# Mutating a minibinder against MreB

The target is the rod shape-determining protein MreB from Campylobacterota.

Target sequence: MLSMFKTQIFYVKIRENSFNIKCIDSGENIVLDAKTPFSSKRLLIGEFEVAEKLLRSGFKKLIKGFIAPIAVKHPLELVDDKLSGVEEKIFREIALSAGARKVKLWLGDELTDQELLSV

Starting binder sequence: SNAEEELKEELEAGNPEFSESEVKELANAIQELINYLKRERKRAKKSGDKKLARKYKRKVRKLKKIKKEFPHKSPKEQEKLMLKVAKVFND

All structures and binding effects described here are computed, and none has been measured.

## The first helix and its neighbouring loop

What does F18->E do in the binder's loop?

Prediction: The modelled interface deteriorates, and the starting design remains the parent. F18 rests against the target's L2, whereas the mutant cannot be placed on the target with confidence. A charged glutamate is probably a poor substitute for an aromatic ring beside that leucine.

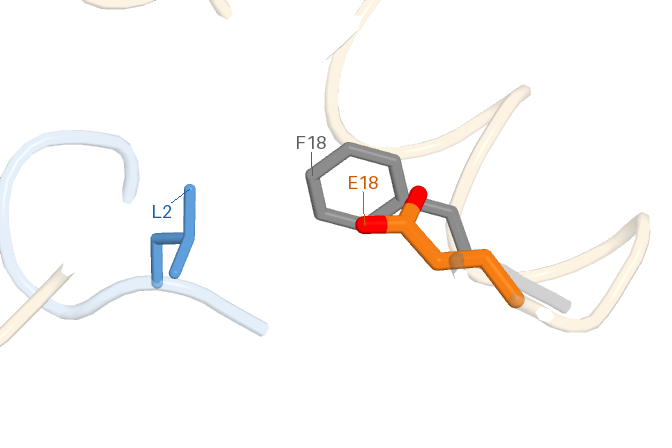
F18->E near the target's L2, with the mutant overlaid on the parent's pose and, as in all close-ups, the old side chain gray, the new one orange and target residues blue. Only one of the repeated predictions is pictured each time, with dashes for its possible hydrogen bonds; the text goes by what most predictions agree on, which may be fewer bonds.

What about A3->Q, near the start of helix 1?

Prediction: The modelled interface improves, making this mutant the parent. Alanine reaches only the target's F66. Glutamine keeps that contact, adds the target's M4 and hydrogen bonds to the backbone of its G65. The extra reach and polar tip seem to outweigh losses elsewhere, as the binder's R43 gives up a salt bridge to the target's E52 and a hydrogen bond to its S97.

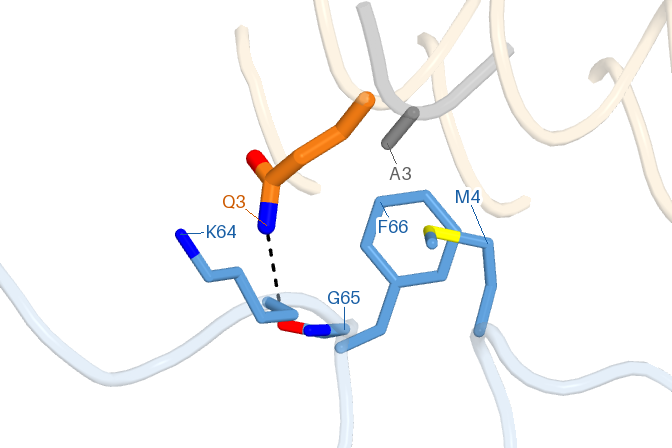
A3->Q with the target's M4, K64, G65 and F66.

## Around the target's F5 and F66

How does L33->Y fare in helix 2?

Prediction: The modelled interface deteriorates, so L33 stays. Both side chains touch the target's F66, but the surrounding contacts change. The binder's A29 and V85 gain F66, while its Q3, E6 and E10 lose the target's F66, M4 and L2, respectively. The bulkier ring may rearrange the interface at the expense of helix 1.

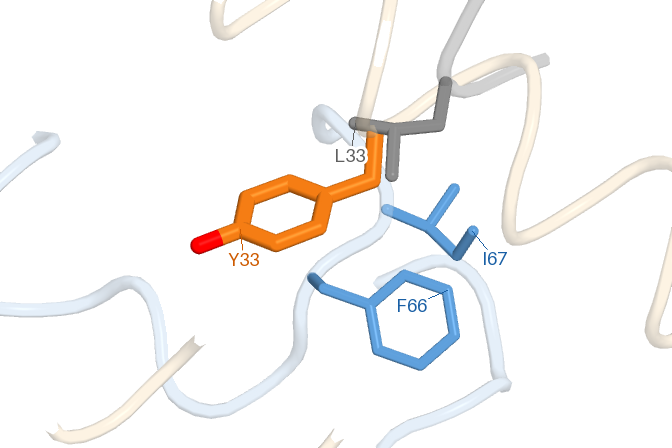
L33->Y beside the target's F66 and I67.

What happens with M82->L in helix 4?

Prediction: The modelled interface improves greatly, and L82 joins the parent. Methionine and leucine both lie against the target's F5, and the binder's E25 loses the target's M1, so the contacts alone do not explain the gain. Leucine is branched and less flexible, which may give the phenyl ring a better-fitting hydrophobic surface.

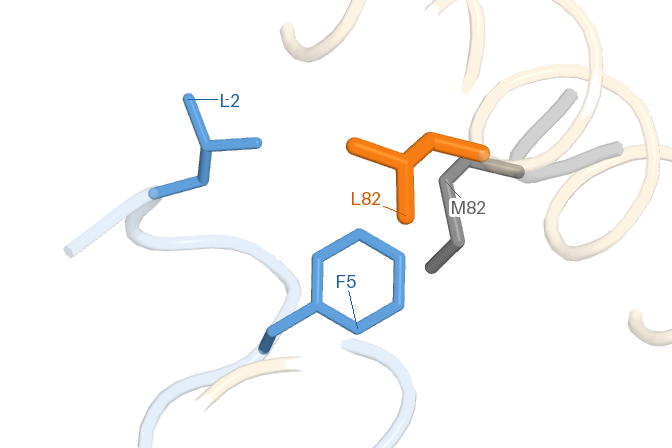
M82->L with the target's L2 and F5.

And V88->T, farther along that helix?

Prediction: Here the modelled interface deteriorates sharply, and the mutation is dropped. Neither residue makes a lasting contact with the target. Elsewhere, the binder's L7 loses the target's F66, while its E25 and E40 gain the target's M1 and R56. These changes hardly explain so large an effect. Threonine's hydroxyl might disturb the binder's own packing.

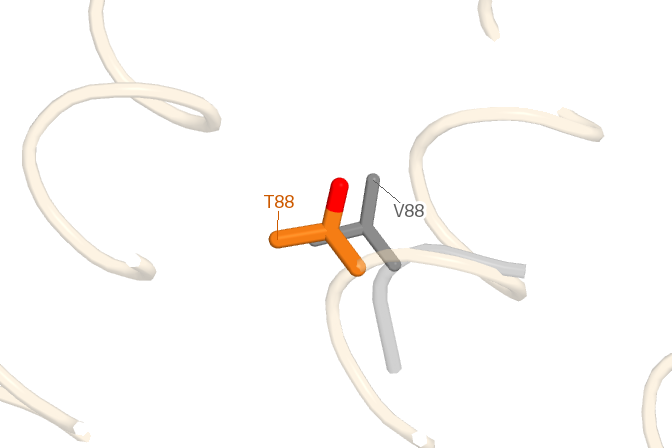
V88->T, with no target residue near enough to draw.

What comes of Q3->N + L11->A + L26->A, across helices 1 and 2?

Prediction: The modelled interface deteriorates severely, leaving the parent in place. The binder adopts a different pose. Where Q3 meets the target's M4 and F66, N3 only grazes its R92, V103 and L105. Position 11 loses the target's L2, and position 26 trades the target's M1 and F5 for F66. Shortening these side chains plausibly removes the surface that holds the target's N-terminus, though their separate effects are unknown.

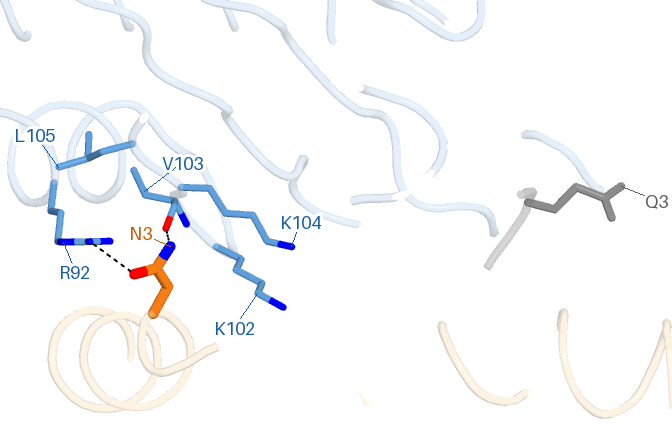
Q3->N by the target's R92, V103 and L105, with the parent overlaid on the new pose.

## The rim near the target's S3 and R101

How does the binder respond to E10->L + A29->D + K57->R, spread over helices 1 to 3?

Prediction: The modelled interface deteriorates greatly, and none is kept. No reliable pose emerges. In the parent, E10 touches the target's L2 and hydrogen bonds to both the side chain and backbone of its S3, bonds that a leucine side chain cannot make. A29 sits against the target's F5 and I67, an awkward place for a charge, while K57 has no stable target contact. Either of the first two mutations could be responsible.

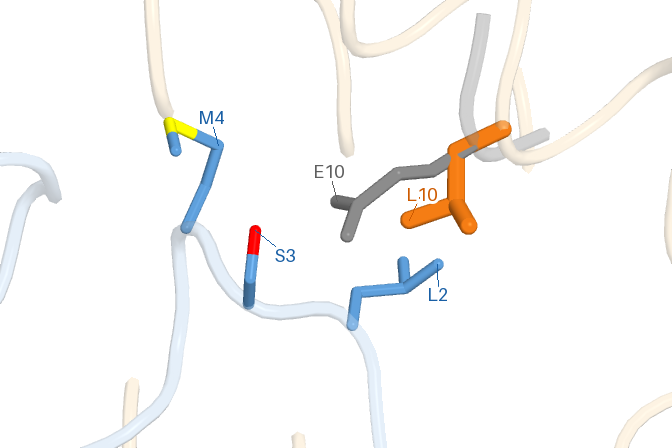
E10->L near the target's L2, S3 and M4, with the mutant overlaid on the parent's pose.

What does E10->A do by itself?

Prediction: The modelled interface deteriorates steeply, so the parent keeps E10. Alanine loses the hydrogen bonds to the target's S3 and only brushes its L2. A methyl group seems too small to replace either the polar bonds or the surface that glutamate supplies.

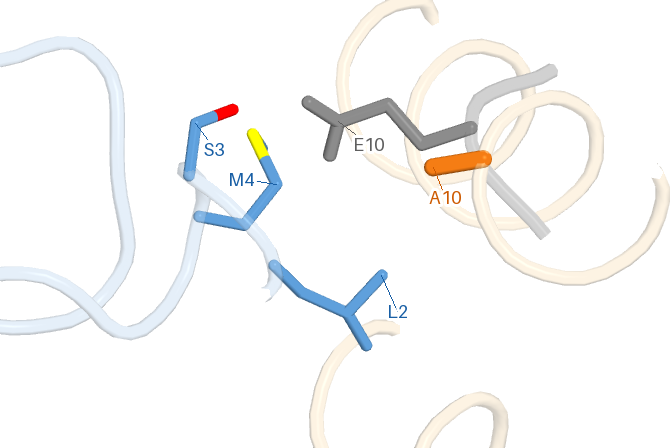
E10->A with the target's L2, S3 and M4.

What follows from E32->Q in helix 2?

Prediction: The modelled interface deteriorates dramatically, and E32 stays. The glutamate lies along the target's R101 and forms a salt bridge with it, while the mutant has no dependable placement. Because glutamine is nearly the same shape but neutral, the missing negative charge is the likely cause.

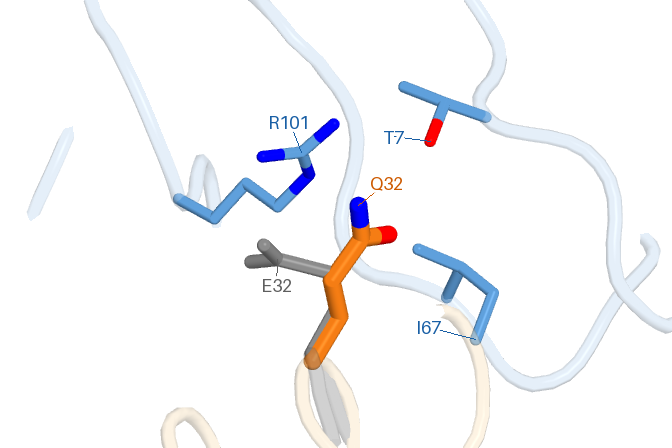
E32->Q near the target's T7, I67 and R101, with the mutant overlaid on the parent's pose.

## Helix 2 and its surroundings

What is the effect of L26->V + L82->K, in helices 2 and 4?

Prediction: The modelled interface deteriorates heavily, and the parent stands. Both leucines contact the target's F5, and L26 also meets its M1. The mutant's pose is too uncertain to assign contacts. Valine shortens one wall of this hydrophobic site and lysine brings a charge into another, so either could do the damage.

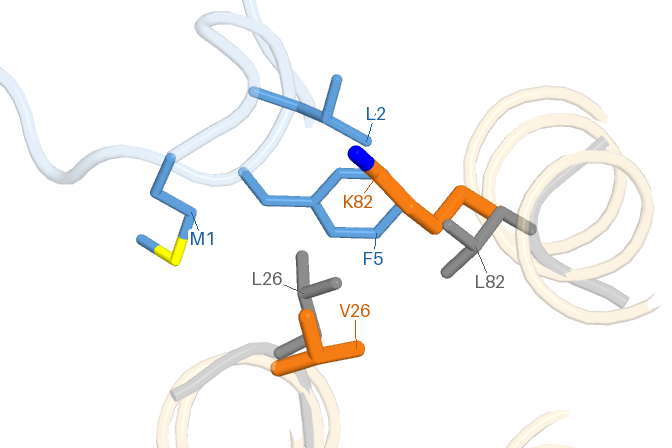
L26->V + L82->K near the target's M1, L2 and F5, with the mutant overlaid on the parent's pose.

How about L33->I + Y36->G + K38->E, all in helix 2?

Prediction: The modelled interface improves, and all three are carried forward. While L33 touches only the target's F66, I33 also reaches its F5 and I67. Glycine gives up Y36's contact with the target's A68, and position 38 has no lasting target contact before or after. The binder's E32 gains the target's I67, and its Q3 bonds to the backbone of the target's K64, although its L7 loses F66. Isoleucine may fit this hydrophobic patch more closely than leucine or tyrosine, but the gain belongs to the whole set.

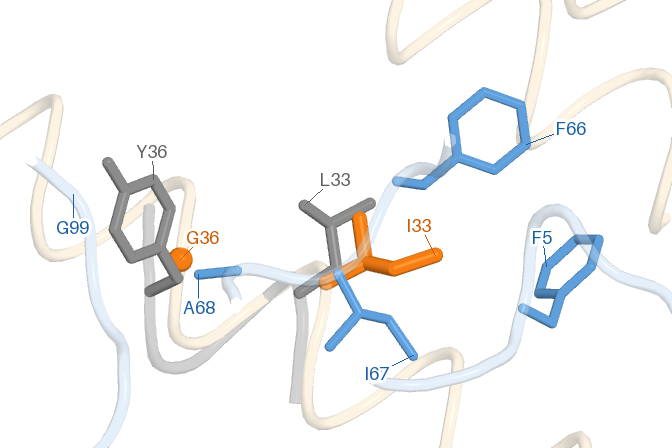
L33->I + Y36->G with the target's F5, F66, I67, A68 and G99.

What about N15->G + S47->K + H72->K, in a loop, helix 2 and helix 3?

Prediction: The modelled interface is essentially unchanged, and the parent is retained. None of these positions holds a steady contact with the target in either design, which probably explains why the combination is tolerated.

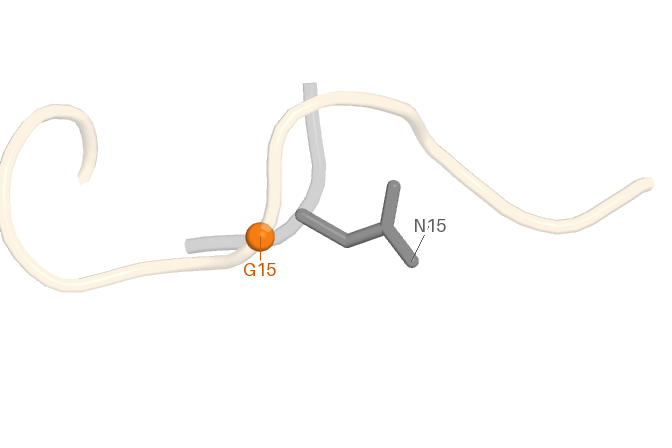
N15->G, with no target residue within drawing range.

Where does E10->Y + R43->H, in helices 1 and 2, lead?

Prediction: The modelled interface improves, and this mutant becomes the parent. Y10 keeps contact with the target's L2 but gives up the hydrogen bonds to its S3, so those bonds are not indispensable here. A broad ring may compensate where alanine cannot.

At the other site, R43 places a positive charge near the target's R56. The mostly neutral H43 instead rests against R56 and hydrogen bonds to the target's E52, and the binder's E40 gains a salt bridge to R56. Meanwhile, the binder's L11 and I33 lose the target's L2 and I67, respectively. Relief of charge repulsion is a plausible benefit, but neither mutation is tested alone.

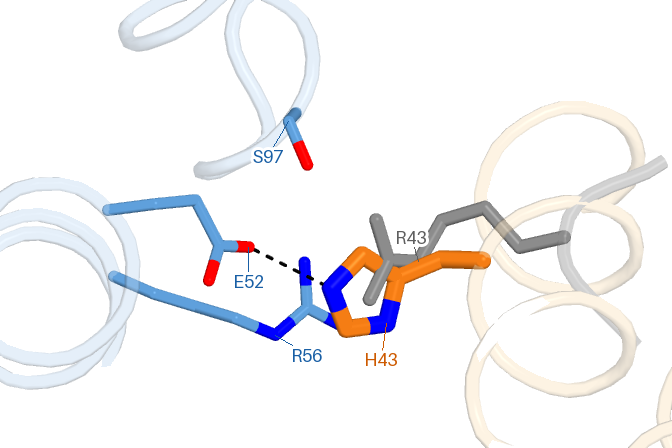
R43->H with the target's E52, R56 and S97.

## By the target's N-terminus and I67

What does Y10->L + E22->P do in helices 1 and 2?

Prediction: The modelled interface deteriorates, so neither is adopted. The pose shifts, with position 10 leaving the target's L2 for its I70, K102 and K104. P22 loses the contact that E22 makes with the target's M1, and the binder's Q3 moves from the target's M4, K64 and F66 to its W106 and L107. Losing the ring may loosen the hold on the target's N-terminus, or proline may alter the start of helix 2.

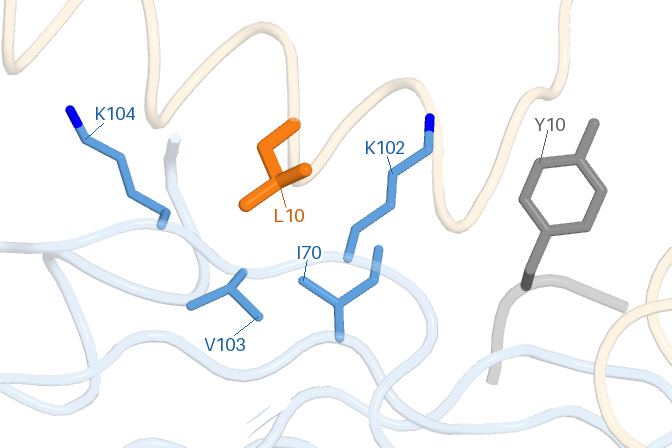
Y10->L by the target's I70, K102 and K104, with the parent overlaid on the new pose.

How does E22->Y + L82->F fare, in helices 2 and 4?

Prediction: The modelled interface deteriorates markedly, and the parent is unchanged. Y22 still touches the target's M1, and F82 its F5. However, the binder's L7 and L26 both lose F5, and L7 also loses the target's L2, while the binder's E6 picks up the target's L2 and S3. A larger ring at 82 may push F5 away from its other partners, though Y22 could contribute.

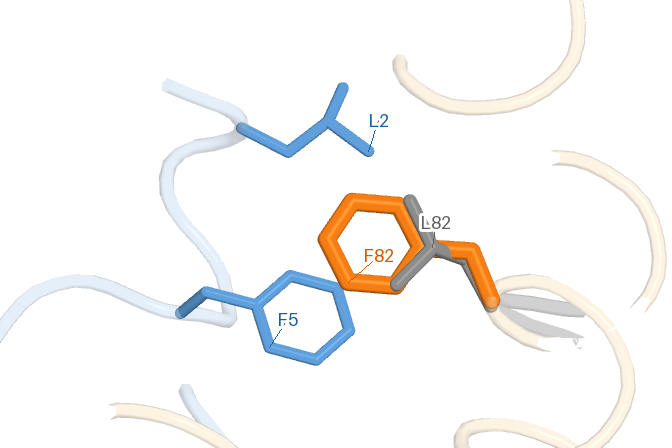
L82->F with the target's L2 and F5.

What happens with E32->M in helix 2?

Prediction: The modelled interface deteriorates sharply, so E32 is kept. Methionine preserves the contacts with the target's I67 and R101 but cannot form the salt bridge, and the binder's L7 loses the target's F5. Together with the glutamine result, this suggests that the position needs a negative charge as well as a side chain of the right size.

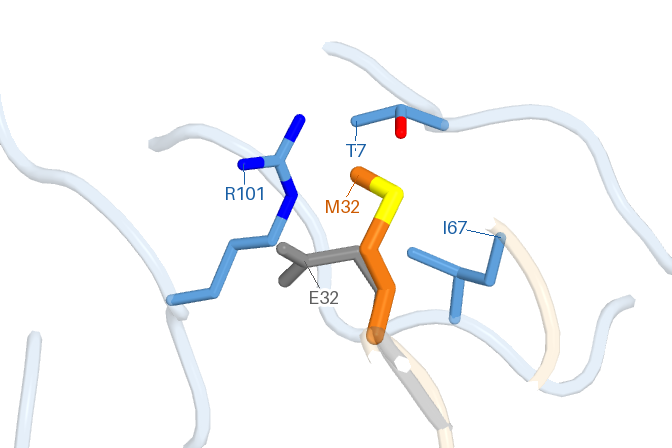
E32->M with the target's T7, I67 and R101.

## What MreB wants from a binder

The best design carries A3->Q + E10->Y + L33->I + Y36->G + K38->E + R43->H + M82->L. Its modelled interface is confidently predicted and greatly improved over the start.

Final binder sequence: SNQEEELKEYLEAGNPEFSESEVKELANAIQEIINGLERERKHAKKSGDKKLARKYKRKVRKLKKIKKEFPHKSPKEQEKLLLKVAKVFND

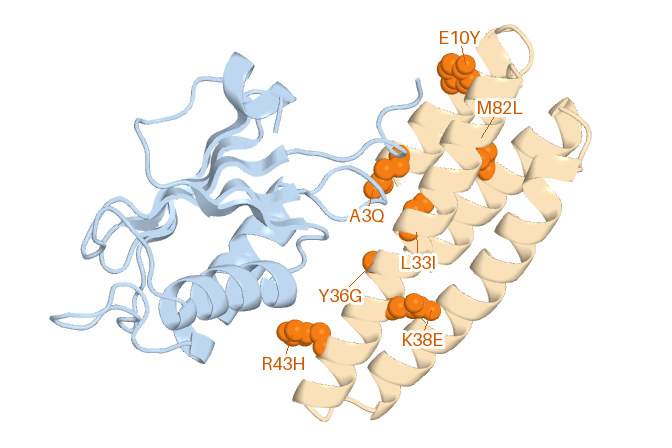
The final complex, with the target pale blue, the binder pale orange and the side chains that differ from the start as orange spheres.

The predictions favor a close-fitting hydrophobic surface around the target's F5 and F66. The binder's L7, L26, A29, I33, L82 and V85 surround F5, while its I33, A86 and F89 meet F66. Leucine at 82 has the strongest support from a single mutation. At the edge, the favored binder residues are glutamine at 3 to reach the target's backbone, and phenylalanine at 18, which meets the target's L2 in the starting design.

They also favor a negative charge at binder position 32, facing the target's R101. Tyrosine at 10 against the target's L2 and histidine at 43 by its E52 and R56 are supported as a pair, with the binder's E40 forming a salt bridge to R56.

The predictions argue against neutralizing the binder's E32, or placing alanine at 10, glutamate at 18, tyrosine at 33 or threonine at 88. Less certainly, since the evidence comes from combined mutations, they disfavor shortening the binder's L11 and L26 or putting charges or extra bulk beside the target's F5.